# An antibody Fv against a Paracoccaceae DUF2158 domain

The most distinctive residue of this site is the target's only histidine, which sits next to a glutamate in a short loop between strands. The target is a DUF2158 domain-containing protein from Paracoccaceae, and the binder is an antibody Fv. All structures and binding outcomes here are computer predictions, not measurements.

Target sequence: MKVELGSVVYLKSGGPLMTVEELGEHADARCAWFVDLAVQREWFALAALQPQDPPKAGVASPAKKVVK

Starting design: VH: QVQLPESGPRLVKPSETLSLTCSVSGESISSGFSSLTWIRQHPGKGLEWIGNILSSGTTNYSPSLKTRLTISIDTSKNQFYLRLNSATAADTAVYYCARNQWDLDYEEWELIQMVVWGQGTTVTVSS VL: DIVMTQSPLSLPVTPGEPASISCRSSQSLQSSNGITFLDWYLQKPGQSPQLLIYLVSNRASGVPDRFSGSGSGTYFTLKISRVEAEDVGVYYCMQLLGRQATFGQGTKVEIK

In silico complex, binder last:
Amino acid sequence: MKVELGSVVYLKSGGPLMTVEELGEHADARCAWFVDLAVQREWFALAALQPQDPPKAGVASPAKKVVK
Amino acid sequence: QVQLPESGPRLVKPSETLSLTCSVSGESISSGFSSLTWIRQHPGKGLEWIGNILSSGTTNYSPSLKTRLTISIDTSKNQFYLRLNSATAADTAVYYCARNQWDLDYEEWELIQMVVWGQGTTVTVSS
Amino acid sequence: DIVMTQSPLSLPVTPGEPASISCRSSQSLQSSNGITFLDWYLQKPGQSPQLLIYLVSNRASGVPDRFSGSGSGTYFTLKISRVEAEDVGVYYCMQLLGRQATFGQGTKVEIK
């Protein structure tokens, strides 16, 4: 899966969803997220990130459903 | 398939500016890249890294060329550029552009480096 | 500048035999994250360079497993377990530890 500008990712250890704002030349990316109303930005190694699986083209993600 | 044709004048007079264009096809550079790079190769010699431009717009230049070198980008045209001022015969070379992008294989937990080079364009600096 | 020194500069080989190329850097190529930014490229006759090995030991897509890379710190090796005629060309190591890359001088591999 390709990491691009605008990709939604999170740390493999957990934590908030983040948006990729910049790709780095040393196998890293700068990501942004919120803590309350304040935007946070940091560089992360790509190996520490996991992308959220976005819907494929032509297949919309279903509305969040609570199914038990 | 991503391709990076280089273009520009093949003959440059001494003291003039050497200007080249790298046109990226098959993939948009506005979707991101890790670096866009210029490399040259003098006749019968090895590869010489010239400089790059990062997605932030930051440029990095070889110290030996830094005072004469400008690398720039136009994402709307899917192109990036090399300008080398005050050309001399020592600037005669084949010029390559290259695109680097890092990715991750989540099943194998391995970094993937994707590098594509252009075919090269020969520039001669001569009276 | 980080200076990259290759040995040998010329390597005549017999098809089917192994080949080994070394690359030495003037300083360690290991980053603070433990990643070592050392790549190998092959330029076949009349072609643009192509990536063979990245981060010391990872084969690029489509590269046969007869190519392997190893090393750490300041000393690195590219090995071809059994040379084939298509493997002729000039091999370059390259470092990208900081903001400026440098190539080695190149090693010309040719059939003797």

Numbering is sequential along each chain. Binder residues are labelled heavy or light, and each mutant is compared with the working design, the best one up to that point.

At the start, the light chain meets that histidine, target H26, through the side chain of F37 and the backbones of L96 and L97. Heavy CDR-H1 and CDR-H2 lie along target E22 to E25. The long CDR-H3 spans the rest, from target E25 and A27 to the N-terminus, K12, A47 and P51.

## The target loop from G24 to A27

Heavy N100→R, in CDR-H3, is predicted to be deleterious. The asparagine has no steady contact with the target, and the arginine mutant yields no reliable model of the complex, so there are no new contacts to explain the result. The starting design stays in place.

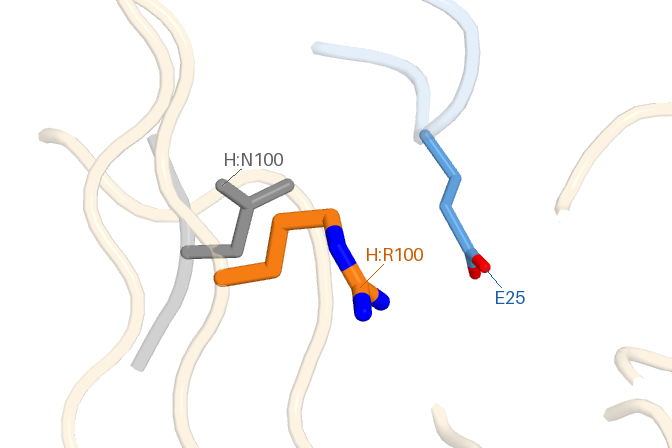
Heavy N100→R near target E25, with the old side chain in gray, the new one in orange and target residues in blue. Only one of the repeated predictions is pictured each time, with dashes for its possible hydrogen bonds; the text follows the consensus of the predictions, so the two can differ.

Light A101→K, in CDR-L3, brings a predicted gain. The alanine makes no lasting contact, whereas the lysine forms a salt bridge with target E25. A long, positive side chain suits this acidic stretch, and the new charge pair is the likely source of the gain. This mutant becomes the working design.

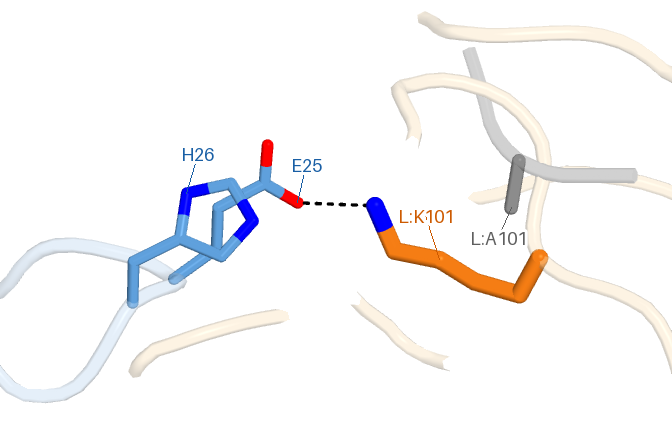
Light A101→K with target E25 and H26.

Heavy F33→G, in CDR-H1, gives a predicted loss. The phenylalanine only grazes target L23, and the glycine only grazes L23 and G24, but the pose shifts. Heavy S31, S34 and S55 lose their hydrogen bonds to the backbones of target L5, G24 and L23, respectively. Heavy N52 gains a hydrogen bond to target E25, and heavy S56 settles against E22. The ring may help shape its loop in a way that flexible glycine cannot, and F33 is kept.

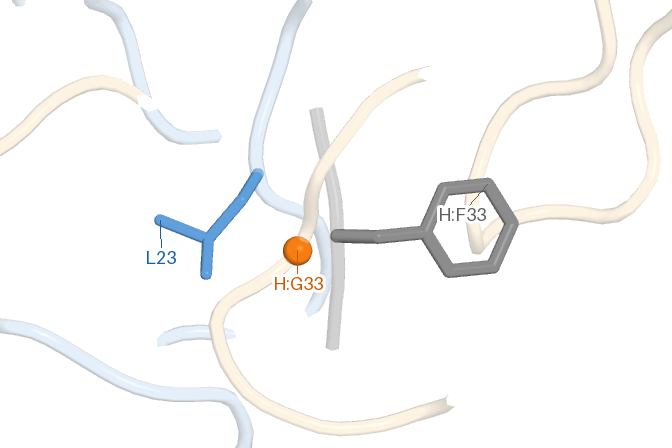
Heavy F33→G beside target L23.

Heavy W102→I, in CDR-H3, is predicted to be beneficial. The tryptophan lies against target E25 and A27 and hydrogen-bonds to the E25 backbone, while the isoleucine keeps only the A27 contact. Elsewhere, heavy Y106 gains a backbone-to-backbone hydrogen bond with target M1 and packs against V3, and heavy S56 hydrogen-bonds to target E22.

Heavy R99 no longer sits near the like charge of target K2, although the salt bridge from heavy E27 to K2 and the bond from heavy Q101 to the V3 backbone also go. The smaller side chain may let CDR-H3 seat more comfortably. I102 joins the working design.

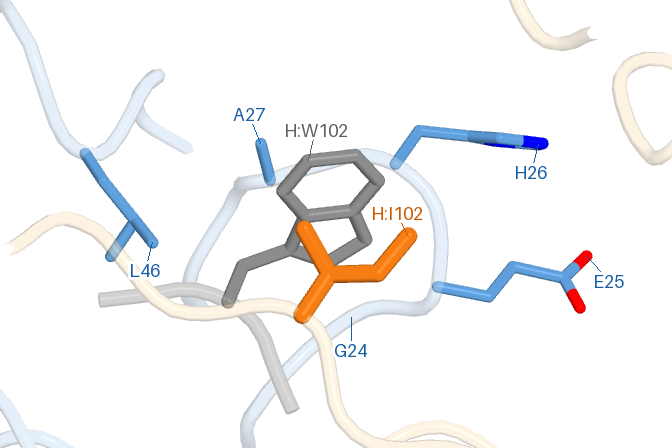
Heavy W102→I with target G24 to A27 and L46.

Light S31→Y, in CDR-L1, is predicted to be neutral. The serine has no consistent contact, while the tyrosine rests against target H26, and heavy Y106 picks up target L49. The added contact brings no evident benefit, perhaps because the light chain already covers the histidine. The edit is not carried forward.

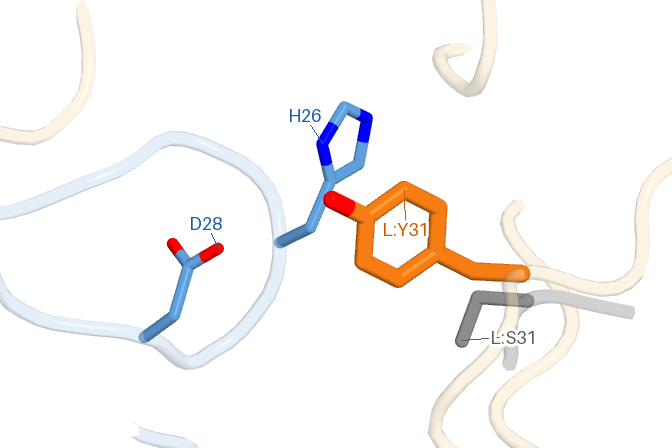
Light S31→Y with target H26 and D28.

## CDR-H2 along the strand at target L23

Heavy S55→P comes out as a predicted loss. The serine hydrogen-bonds to the backbone of target L23, which the proline only brushes. Proline cannot donate a hydrogen bond and also restricts the loop's backbone, and this mutant alone cannot separate those effects. The working design keeps S55.

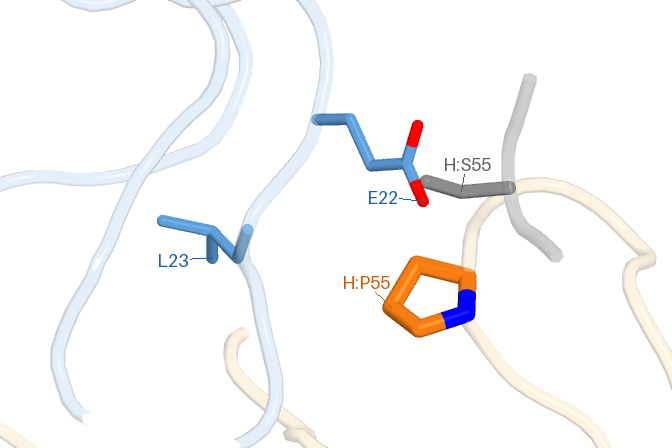
Heavy S55→P with target E22 and L23.

For heavy S55→N, the prediction is neutral. The asparagine also gives up the bond to target L23, leaving only faint contact with L5, E22 and L23. That bond therefore looks dispensable, and proline's rigidity is the likelier reason for its penalty. The working design is unchanged.

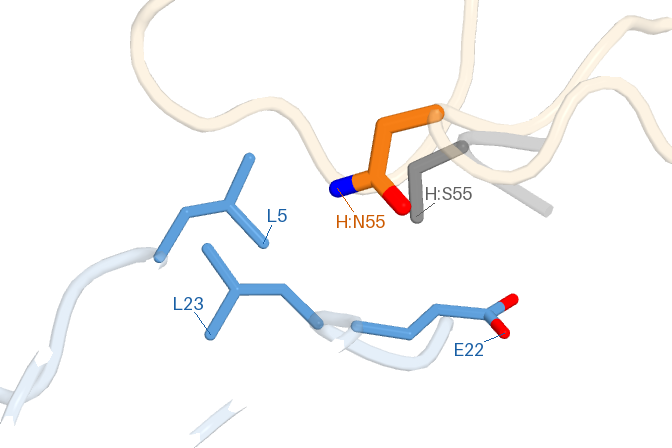
Heavy S55→N with target L5, E22 and L23.

## The target's N-terminal patch and H26

Heavy Y106→D, in CDR-H3, is predicted to be strongly deleterious. The tyrosine pairs its backbone with that of target M1, packs against V3 and P51, and hydrogen-bonds to the L46 backbone. The aspartate reaches only M1, through packing and a backbone hydrogen bond.

Heavy L104 and W109 both leave target A47, and heavy S34 loses its bond to G24. In their place, heavy W109 meets target Q50 and P51, and heavy L111 meets A27. A short, charged side chain probably cannot fill this largely nonpolar patch. Y106 stays.

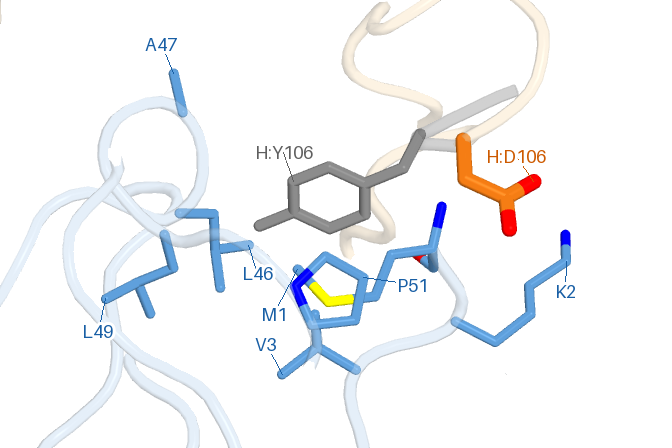
Heavy Y106→D with target M1 to V3, L46, A47, L49 and P51.

Next door, heavy D105→E yields a predicted loss. The aspartate makes only slight contact with target M1, while the longer glutamate hydrogen-bonds to its backbone. The charge is the same and a bond is added, so the contacts do not explain the loss. The edit is dropped.

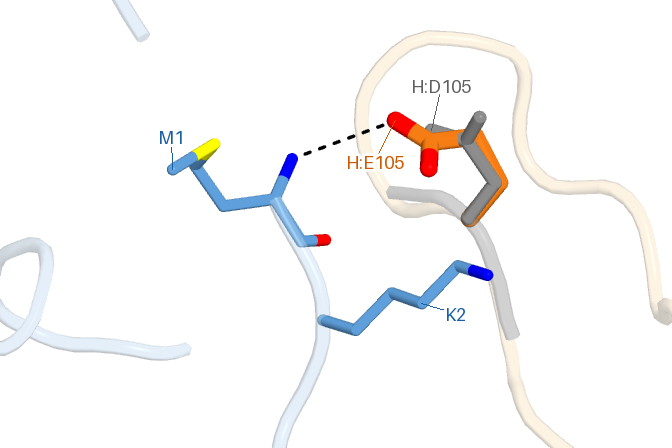
Heavy D105→E with target M1 and K2.

Light F37→T, in CDR-L1, is predicted to be deleterious. Both side chains lie against target H26, and in the mutant heavy Y106 adds packing with target M1 and heavy L111 with A27. A small, polar threonine probably covers the histidine less well than a flat, nonpolar ring. F37 is retained.

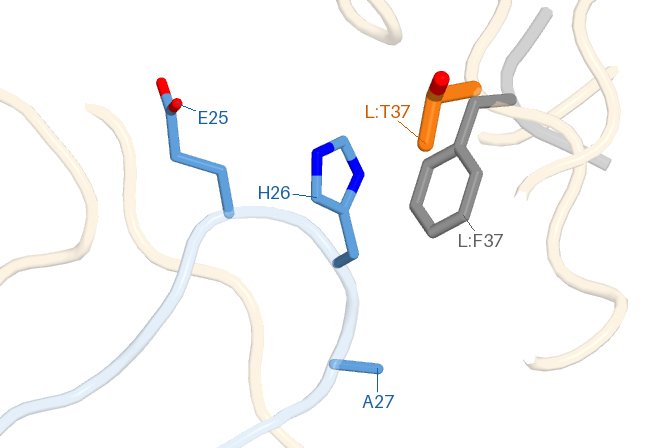
Light F37→T with target E25, H26 and A27.

Heavy Y106→R produces a large predicted loss. The tyrosine ties together target M1, V3, L46 and P51, but with arginine the complex cannot be modelled with confidence. Since either charge fares badly here, the patch seems to favor an uncharged aromatic residue. The working design keeps its tyrosine.

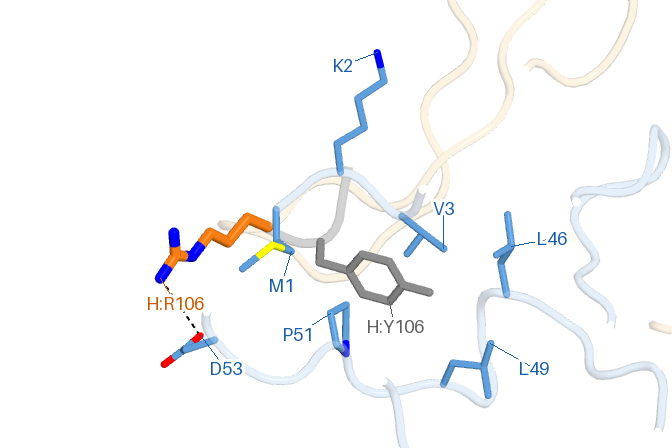
Heavy Y106→R with target M1 to V3, L46, L49, P51 and D53.

## CDR-H3 and CDR-L1 across target E25, K2, H26 and K12

Heavy N100→R, now made alongside light K101 and heavy I102, is predicted to be beneficial. Where the asparagine has no steady partner, the arginine hydrogen-bonds to the backbone of target E25. Heavy F33 comes to lie against target L23, G24 and E25. Heavy L54 leaves E25, and heavy S34 and S55 give up their bonds to the target backbone.

The same edit is a predicted loss in the starting design, so its value depends on its surroundings. Heavy W102 originally bonds to the E25 backbone, and replacing it may make room for the arginine. However, no mutant separates that effect from the influence of light K101. R100 enters the working design.

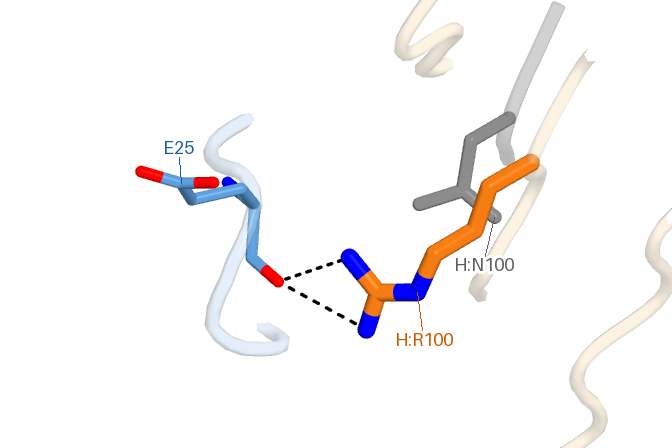
Heavy N100→R beside target E25.

Heavy D103→Y, in CDR-H3, gives a predicted gain. The aspartate packs against target K2 and forms a salt bridge with it, while the tyrosine keeps only the packing. Light L97 also gains packing against target H26. An exposed salt bridge is often worth little, and a ring along the lysine's aliphatic stem may contribute more. Y103 is carried forward.

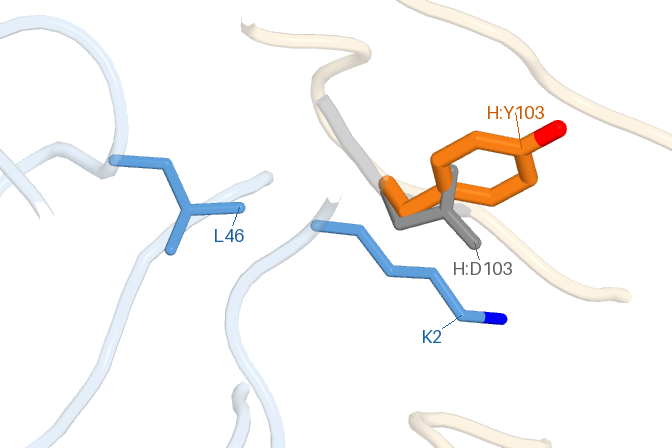
Heavy D103→Y with target K2 and L46.

With light F37→Y, the prediction is a loss. The tyrosine lies against target H26 as the phenylalanine does, and adds a hydrogen bond to it. Heavy S31 and Y106 gain bonds to the backbones of target L5 and L49. However, heavy G32 loses its bond to target E4, heavy S56 loses its bond to E22, and light N33 leaves A45. Accommodating the hydroxyl may disturb the wider fit. With threonine also disfavored, the position appears to prefer a plain nonpolar ring, and F37 stays.

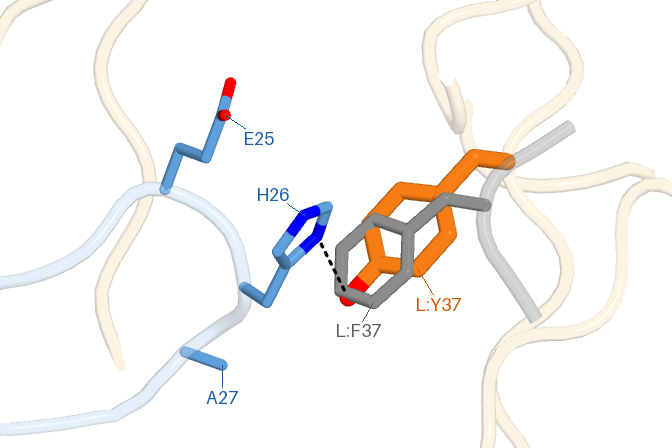
Light F37→Y with target E25, H26 and A27.

Heavy R100→E is predicted to be deleterious. The arginine's bond to the target E25 backbone disappears, and the glutamate finds no stable partner. Heavy F33 comes off target L23 and G24, and heavy G32 loses its bond to E4, while heavy N52 and L54 take up contact with E25. Glutamate normally cannot donate the lost bond, and it probably also repels this acidic loop. R100 is retained.

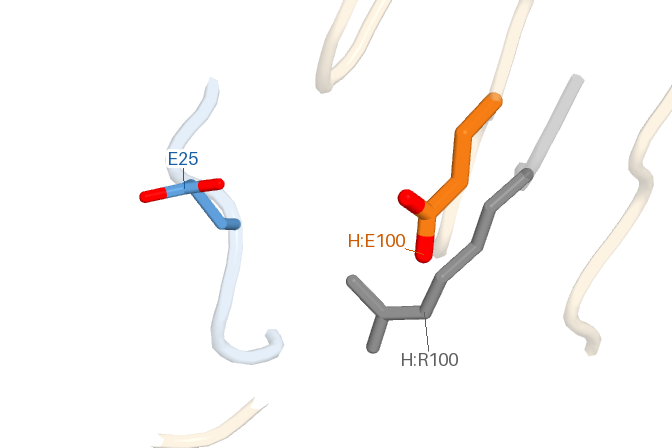
Heavy R100→E beside target E25.

Heavy W109→Y, in CDR-H3, is predicted to be neutral. The tryptophan packs against target K12 and A47, whereas the tyrosine hydrogen-bonds to K12 and to the A47 backbone. Light L97 loses its packing against target H26. Polar contacts seem to trade about evenly for packing here, and the working design keeps W109.

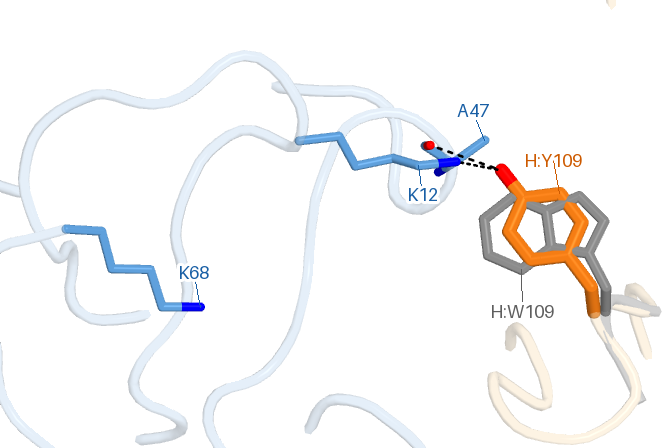
Heavy W109→Y with target K12, A47 and K68.

## The complete interface

The best design overall carries light A101→K and heavy N100→R + W102→I + D103→Y. Together they give a large predicted gain over the start, and the interface is modelled with confidence.

Final design: VH: QVQLPESGPRLVKPSETLSLTCSVSGESISSGFSSLTWIRQHPGKGLEWIGNILSSGTTNYSPSLKTRLTISIDTSKNQFYLRLNSATAADTAVYYCARRQIYLDYEEWELIQMVVWGQGTTVTVSS VL: DIVMTQSPLSLPVTPGEPASISCRSSQSLQSSNGITFLDWYLQKPGQSPQLLIYLVSNRASGVPDRFSGSGSGTYFTLKISRVEAEDVGVYYCMQLLGRQKTFGQGTKVEIK

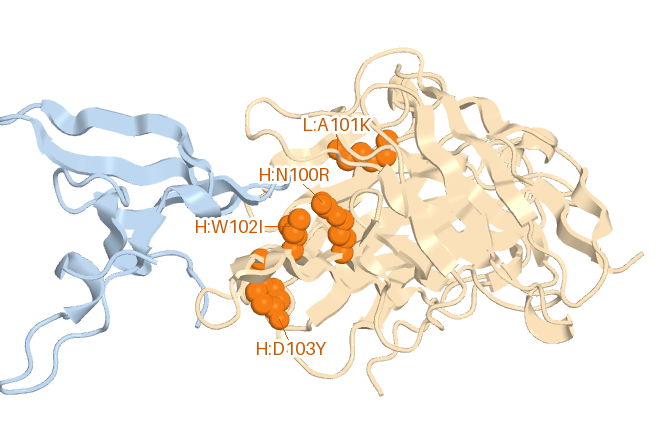
The final complex, with the target in pale blue, the binder in pale orange and the side chains that differ from the start as orange spheres.

## What this target wants

Around target E25, the predictions favor long, positive side chains: lysine at light 101 for the carboxylate and arginine at heavy 100 for the backbone. The arginine is favored only in the design that already has light K101 and the smaller isoleucine at heavy 102. Target H26 is best served by phenylalanine at light 37, supported by backbone hydrogen bonds from light L96 and L97.

The patch formed by target M1, V3, L46 and P51 is the most sensitive spot tested, and the predictions favor tyrosine there at heavy 106. They also favor tyrosine at heavy 103 against target K2 and phenylalanine at heavy 33 along L23 to E25. Heavy 109 accepts tryptophan or tyrosine, and heavy 55 accepts serine or asparagine.

The predictions argue most strongly against a charge of either sign at heavy 106. They also disfavor glutamate at heavy 100 or 105, glycine at heavy 33, proline at heavy 55, and threonine or tyrosine at light 37. An added hydrogen bond is no guarantee of a predicted gain on this target, so each edit is best judged by how the whole interface settles around it.